Researcher: The target is an RHS repeat-associated core domain-containing protein from Bacteroidales.

Target sequence: MAWVDPLAEKHFNISLYTYCFDNPINVIDPDGKDGVYIAFPDYKISTPIGKIGNLSHAGVLLINKQGVTKYYEYGRYDPEGRGTVRTIPIPDIVIGKDGTPTEKSLNNTLRVISDKAGHGGKIEGAYIKSDKFQEMKNYTESKKKENSNPKREKYSLTSNNCGTFATDVLKQDPEVKKKSPTIIDPRPNSIVKEYQNKFSTIRYEPTK

Starting minibinder: MSLAEISKKLIDAVENDPSEKTYKRAVKELKDWLKENIDVSPNEIDWQAEMIEKVYKMGGPEEGIEMFKEALQSAYEKRN

The predicted pose of the binder on its target:
Amino acid sequence: MAWVDPLAEKHFNISLYTYCFDNPINVIDPDGKDGVYIAFPDYKISTPIGKIGNLSHAGVLLINKQGVTKYYEYGRYDPEGRGTVRTIPIPDIVIGKDGTPTEKSLNNTLRVISDKAGHGGKIEGAYIKSDKFQEMKNYTESKKKENSNPKREKYSLTSNNCGTFATDVLKQDPEVKKKSPTIIDPRPNSIVKEYQNKFSTIRYEPTK
Amino acid sequence: MSLAEISKKLIDAVENDPSEKTYKRAVKELKDWLKENIDVSPNEIDWQAEMIEKVYKMGGPEEGIEMFKEALQSAYEKRN
Repeated sequence: MAWVDPLAEKHFNISLYTYCFDNPINVIDPDGKDGVYIAFPDYKISTPIGKIGNLSHAGVLLINKQGVTKYYEYGRYDPEGRGTVRTIPIPDIVIGKDGTPTEKSLNNTLRVISDKAGHGGKIEGAYIKSDKFQEMKNYTESKKKENSNPKREKYSLTSNNCGTFATDVLKQDPEVKKKSPTIIDPRPNSIVKEYQNKFSTIRYEPTK
Repeated sequence: MSLAEISKKLIDAVENDPSEKTYKRAVKELKDWLKENIDVSPNEIDWQAEMIEKVYKMGGPEEGIEMFKEALQSAYEKRN
């Protein structure tokens, strides 16, 4: 798992031998991806007469072995209340020698996610190792193409929300699906706790 | 009836009786008052009411009542 990574290709010609096309060793497979379920416990939803907490917000962060990031949200971003996929540009992550994100780069990317998507609040996340990038990406792109479909599914606080979307993306990995908890409370803050119990925990705390 | 007056009435009602029946009635009364008294989209009022009501269902009476009070306090402060 933590063998040579494409991020080391400037310093490490072994990473480059897979570009010779006659080498069958797949040790620099760029399609390995990790996923992160991201919740924003302090997030408040704007309404016509104020702000509402408790329901919070969620998204999903995908990271490839080169540290390229993609961040997706699903929300009620449509006047007719239909579920809508949104992406937000965020910094890429630096993959360390052990094949995992460096703490500094992950924290910086989480800070930007918090600023752009979480109102500058804290993040609770579940970090999930996976090698099913293409399946997760295909699902996400299919849902994003549905943005132009006027008959697409409506957003639902209980059955089709930002949190259930994020878990559906991650569950495109069959091993993640098998290990995933049964969700009774579909609020993002409840979901993230269940996923943290089954997978690794990450957190971001804003500086005051 | 002013926003402040209906807010106090409804908060008192749900604190005095935290049952789901009283909670749903209070949310409905708030929704109806908003539709008649403020100039905003009925769809957005319906959505706000749904958010408040679903917190009771998903989080139980304690969380639901705190959310209800938070929503009304914010509205009261916005109008002042």

Modeller: Every structure and effect described here is a computed prediction, not a measurement.

Researcher: Binder A75, on helix 4, rests against target I49. How does A75R affect binding strength?

Modeller: Predicted strength falls sharply, and the binder has no reliable placement. Arginine is probably too large and polar for this hydrophobic spot.

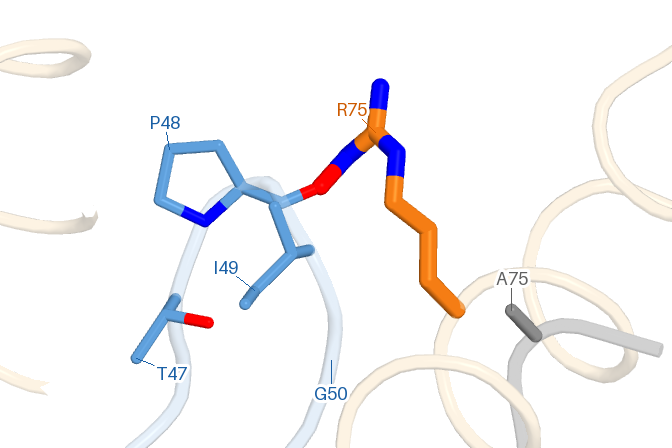
A75R near target P48 and I49, with the old side chain gray, the new one orange and target residues blue. Only one of the repeated predictions is pictured each time, with dashes for its possible hydrogen bonds; the text follows the consensus of the predictions, so the two can differ.

Researcher: Binder E63 pairs with target R187 and hydrogen-bonds to N54, while binder E70 pairs with target K44. Does E63V/E70I improve, impair or maintain binding?

Modeller: It likely impairs binding severely, leaving the pose uncertain. Removing both salt bridges may be responsible, though the substitutions cannot be judged separately.

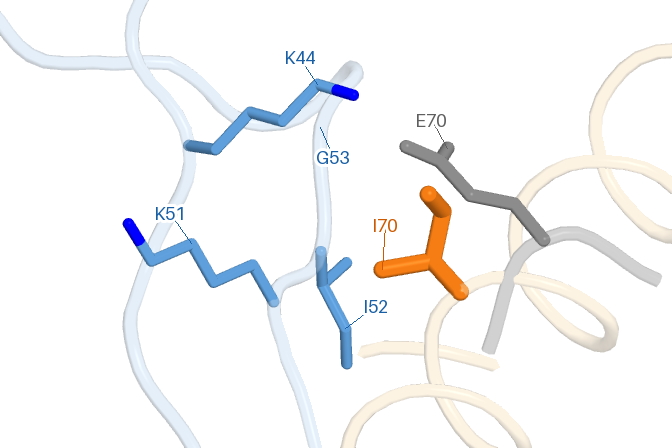
E70I near target K44, with the variant overlaid on the earlier pose.

Researcher: Binder K54, on helix 3, touches target L157 and T158. Would K54F beat the starting design?

Modeller: Most likely, yes, so it is kept. Phenylalanine also reaches target L55, P186 and R187, suggesting that a ring fills this largely nonpolar patch better.

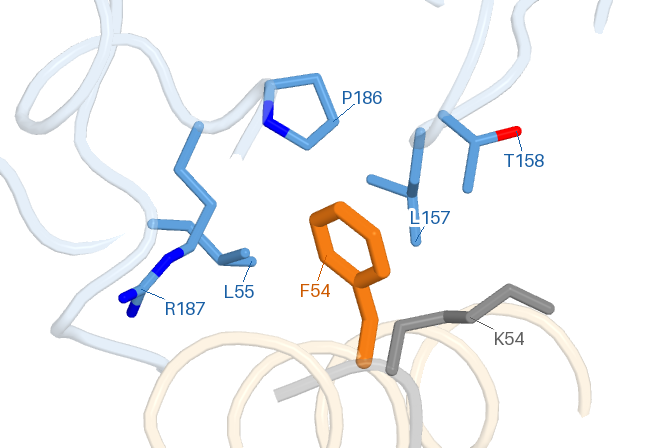
K54F among target L55, L157, T158, P186 and R187.

Researcher: Binder I52 meets the target's own I52, while binder R79 has no stable partner. Is I52L/R79H good or bad for binding?

Modeller: Good, by prediction, and both carry forward. Binder L52 only grazes target I52, while H79 contacts target I49 and hydrogen-bonds to the P48 and I49 backbone. That may anchor helix 4, although either substitution could contribute.

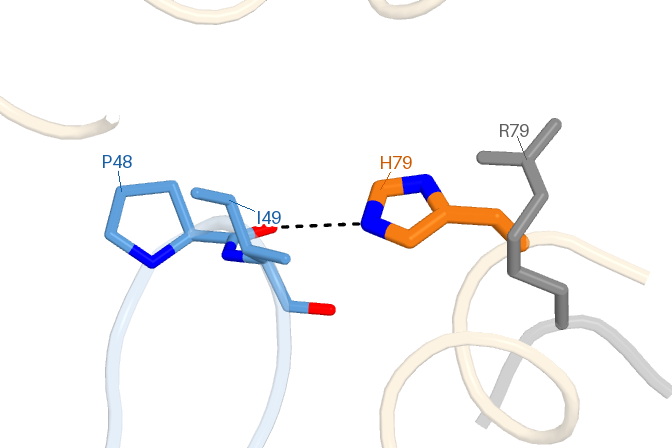
R79H beside target P48 and I49.

Researcher: Binder M58, on helix 3, lies against target D185, P186 and R187. Would M58Y be worth keeping?

Modeller: No, predicted binding declines steeply. Tyrosine retains those neighbours and adds a backbone hydrogen bond with target R187, while binder V55 loses target N54. These changes don't readily explain the drop.

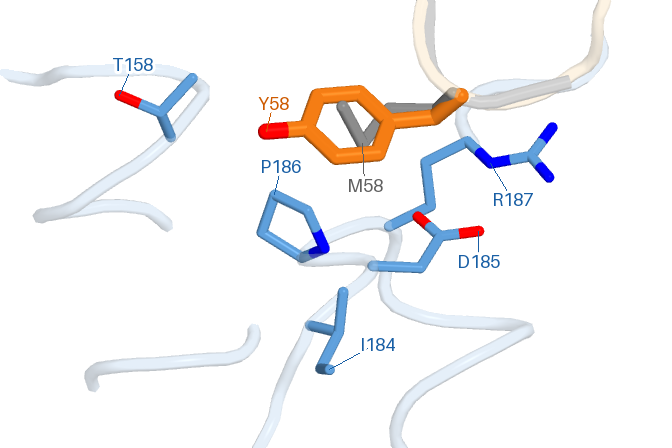
M58Y near target D185, P186 and R187.

Researcher: Binder H79 hydrogen-bonds to the target backbone at P48 and I49. What affinity change is expected for H79L?

Modeller: A large predicted decrease. Leucine makes no lasting contact, probably because its side chain cannot form those bonds.

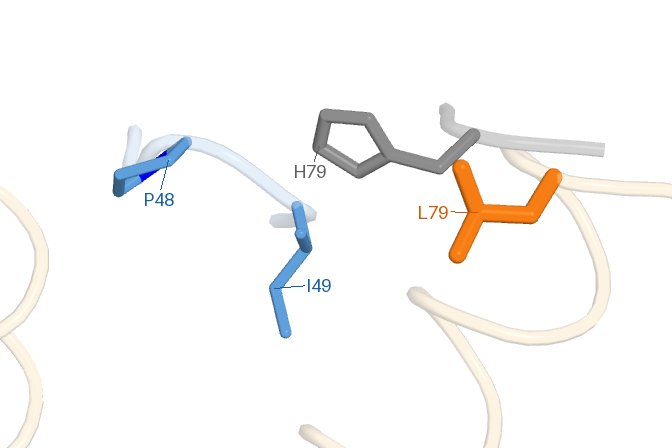
H79L beside target P48 and I49.

Researcher: Binder E44 touches target P48 and pairs with R76; binder M51 nestles among target I52, L55 and L157. What does E44Y/M51L do to binding strength?

Modeller: Modelled strength drops greatly, with no dependable pose. Tyrosine's bulk or leucine's branching might fit poorly, but their effects are inseparable here.

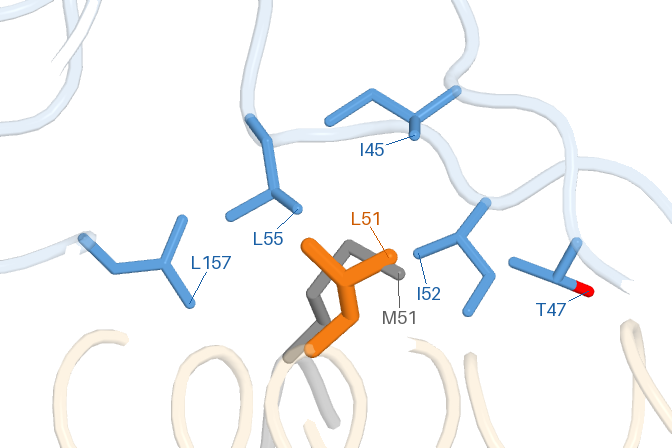
M51L among target I45, I52, L55 and L157.

Researcher: Returning to binder H79, against target P48 and I49, does H79I help, harm or preserve binding?

Modeller: It likely harms binding greatly. Isoleucine, like leucine, finds no steady partner, suggesting that hydrophobicity cannot replace histidine's hydrogen bonds.

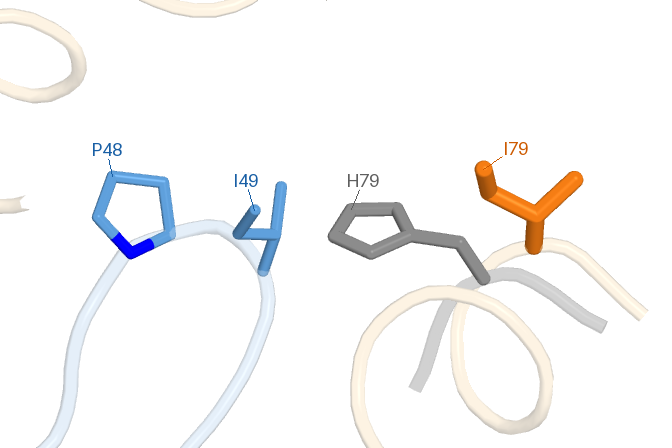
H79I beside target P48 and I49.

Researcher: Binder Q48, on helix 3, touches target I49 and I52. Would Q48F beat the best design so far?

Modeller: Most likely, yes, by a wide margin, and it carries forward. Phenylalanine keeps both contacts and adds target T47 and G50. Its ring probably suits this isoleucine-rich loop better than a polar amide.

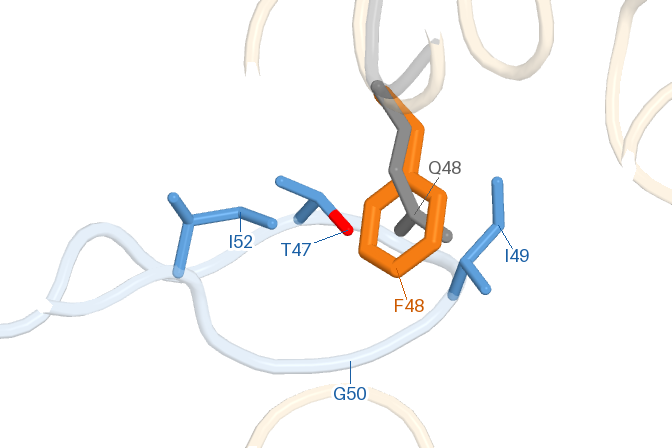
Q48F against target T47, I49, G50 and I52.

Researcher: Binder E66, on helix 4, has no consistent target contact. Is E66Q good or bad for binding?

Modeller: Neither, as predicted, so E66 stays. Glutamine also finds no partner, which may be why the charge matters little.

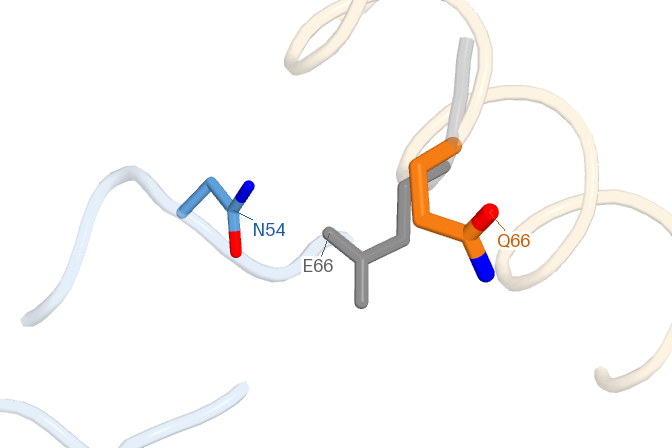
E66Q near target N54.

Researcher: Binder W47, on helix 3, leans on target R76, Y155 and L157. Is W47F worth adopting?

Modeller: No, computed binding declines. Phenylalanine touches the same residues, but its smaller ring presumably covers them less fully.

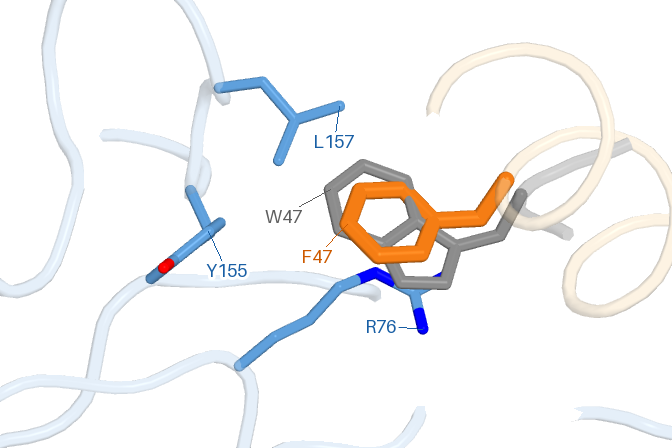
W47F against target R76, Y155 and L157.

Researcher: W47Q/M58E changes that tryptophan and the binder methionine lying against target D185, P186 and R187. What happens to affinity?

Modeller: A large decrease is expected. Glutamine only skims target Y155 through T158, and glutamate contacts target I184 instead. Lost aromatic packing and repulsion from target D185 could both contribute.

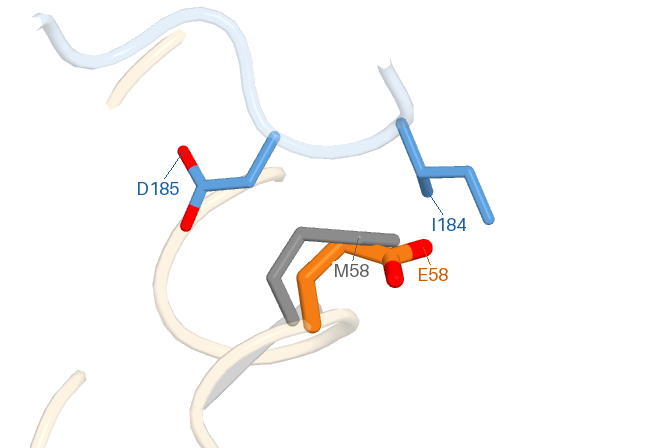
M58E near target I184 and D185, with the old binder overlaid on the new pose.

Researcher: Binder W47 covers target R76, Y155 and L157, while binder M51 meets target I45, I52, L55 and L157. What is the impact of W47F/M51I?

Modeller: Predicted binding strength decreases sharply. Phenylalanine keeps its neighbours, but isoleucine misses target I45. Since W47F alone costs less, the shorter, branched isoleucine probably adds to the loss.

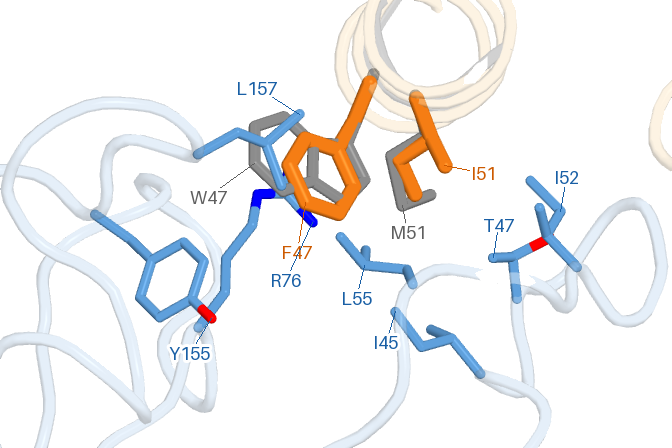
W47F/M51I near target I45, I52, R76, Y155 and L157.

Researcher: Binder L52 now sits against target I52, and binder A71 brushes target K51 and I52. Does L52Y/A71S improve, impair or maintain binding?

Modeller: It likely impairs binding badly. Both new residues only graze the target, and binder L34 and V40 lose target I49. The pair may disturb packing between the binder's helices.

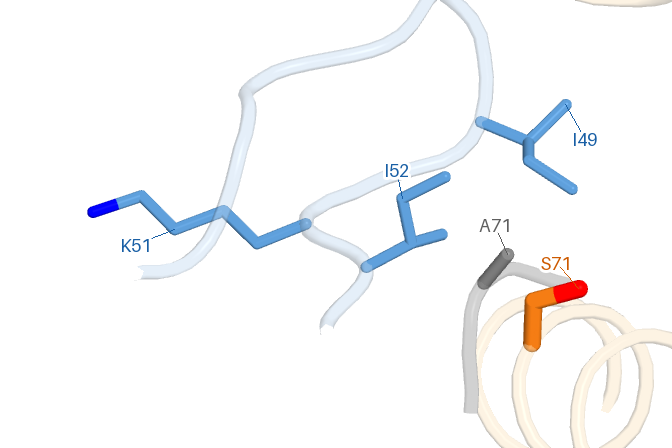
A71S near target I49, K51 and I52.

Researcher: Binder E44 contacts target P48 and forms a salt bridge with R76. Would E44D outperform the best design so far?

Modeller: Probably not; they come out about even, and E44 stays. Aspartate keeps target P48 but loses the salt bridge, which therefore seems dispensable.

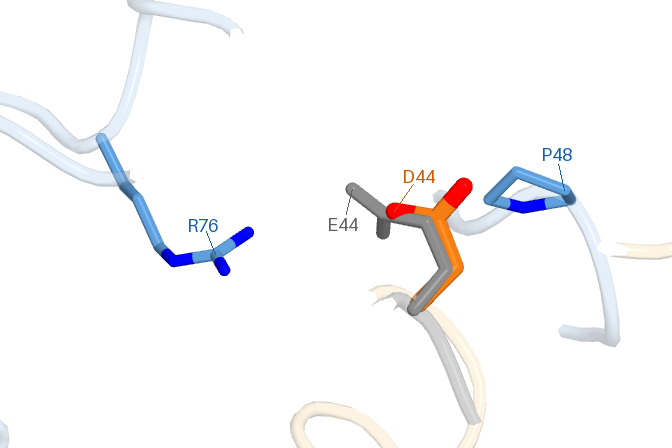
E44D near target P48 and R76.

Researcher: Binder W47 lies on target R76, Y155 and L157, whereas binder E62 lacks a regular partner. Is W47F/E62K good or bad?

Modeller: Very bad for predicted binding, beyond W47F alone. Phenylalanine keeps those contacts and lysine makes no steady ones. Binder V40 and I45 lose target I49, so the charge reversal may act indirectly.

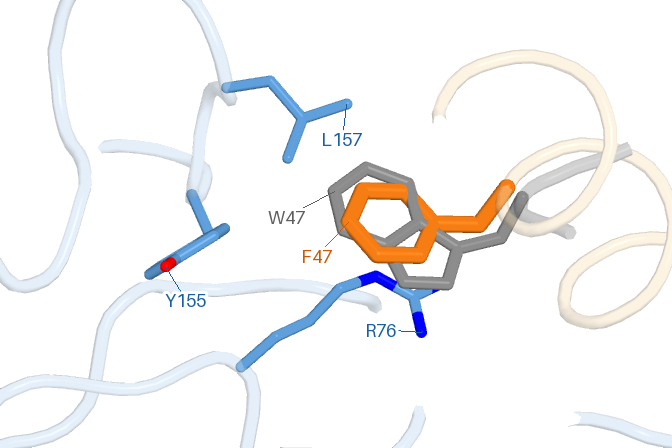
W47F, from W47F/E62K, beside target R76, Y155 and L157.

Researcher: Binder S74, on helix 4, hydrogen-bonds to the backbone of target K51. Would S74D be worth keeping?

Modeller: No, modelled binding weakens. Aspartate loses the contact, perhaps because it cannot donate a hydrogen bond as serine can.

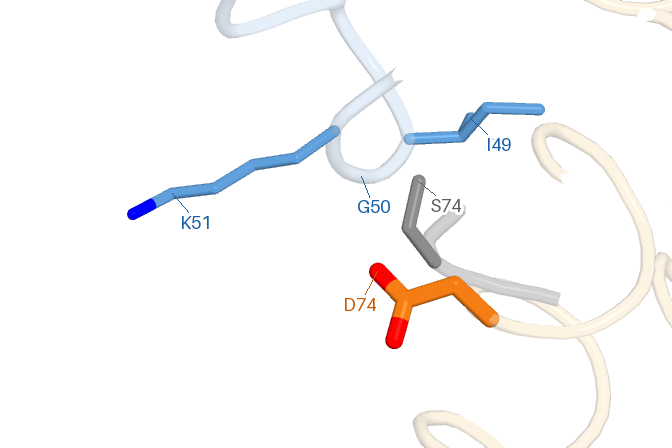
S74D near target I49, G50 and K51.

Researcher: Binder M58 still touches target D185, P186 and R187. With binder F48 present, what affinity change is expected for M58Y?

Modeller: Essentially none is predicted, so methionine stays. Tyrosine keeps those contacts and adds target T158. Its steep cost before Q48F suggests that tolerance here depends on the rest of the interface.

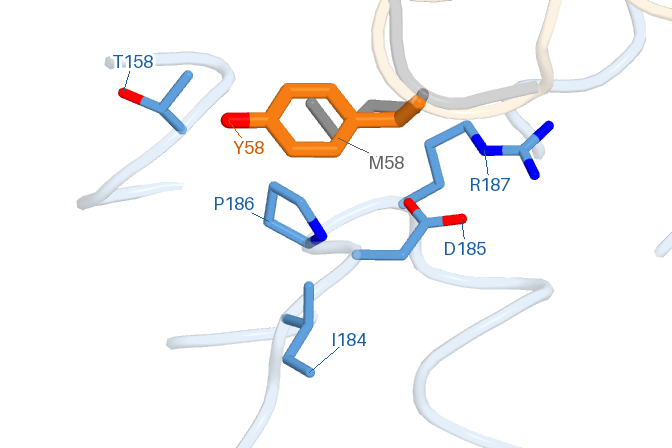
M58Y near target T158, D185, P186 and R187.

Researcher: Which design ranks highest overall?

Modeller: The one carrying Q48F/I52L/K54F/R79H, predicted to bind far better than the start: MSLAEISKKLIDAVENDPSEKTYKRAVKELKDWLKENIDVSPNEIDWFAEMLEFVYKMGGPEEGIEMFKEALQSAYEKHN

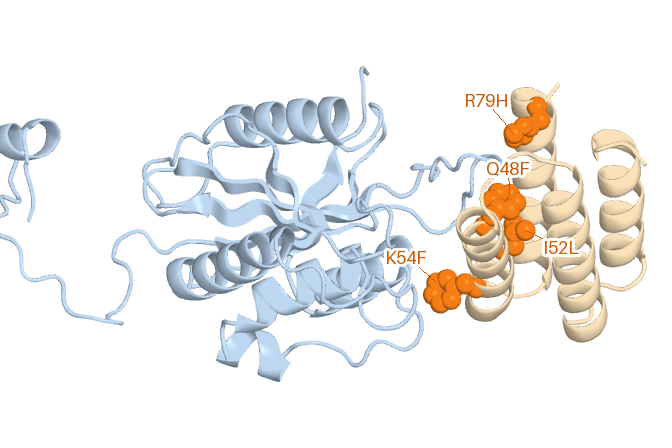
The whole complex, with the target pale blue, the binder pale orange and side chains that differ from the start as orange spheres.

Researcher: What does this target want from a binder?

Modeller: The predictions favor hydrophobic side chains on helix 3 against the target's loops. Binder F48 covers target I49 and I52, binder F54 spans target L55, L157 and P186, and binder W47 offers a broad ring to target R76 and Y155. Flexible methionines suit binder positions 51 and 58, although tyrosine is tolerated at 58 alongside F48.

On helix 4, they favor H79 and S74 for hydrogen bonds to the target backbone, and a small residue at 75. Conservative substitutions at binder 44 and 66 matter little. They argue against shrinking W47, placing leucine or isoleucine at 79, introducing aspartate at 74 or arginine at 75, and making both E63 and E70 hydrophobic.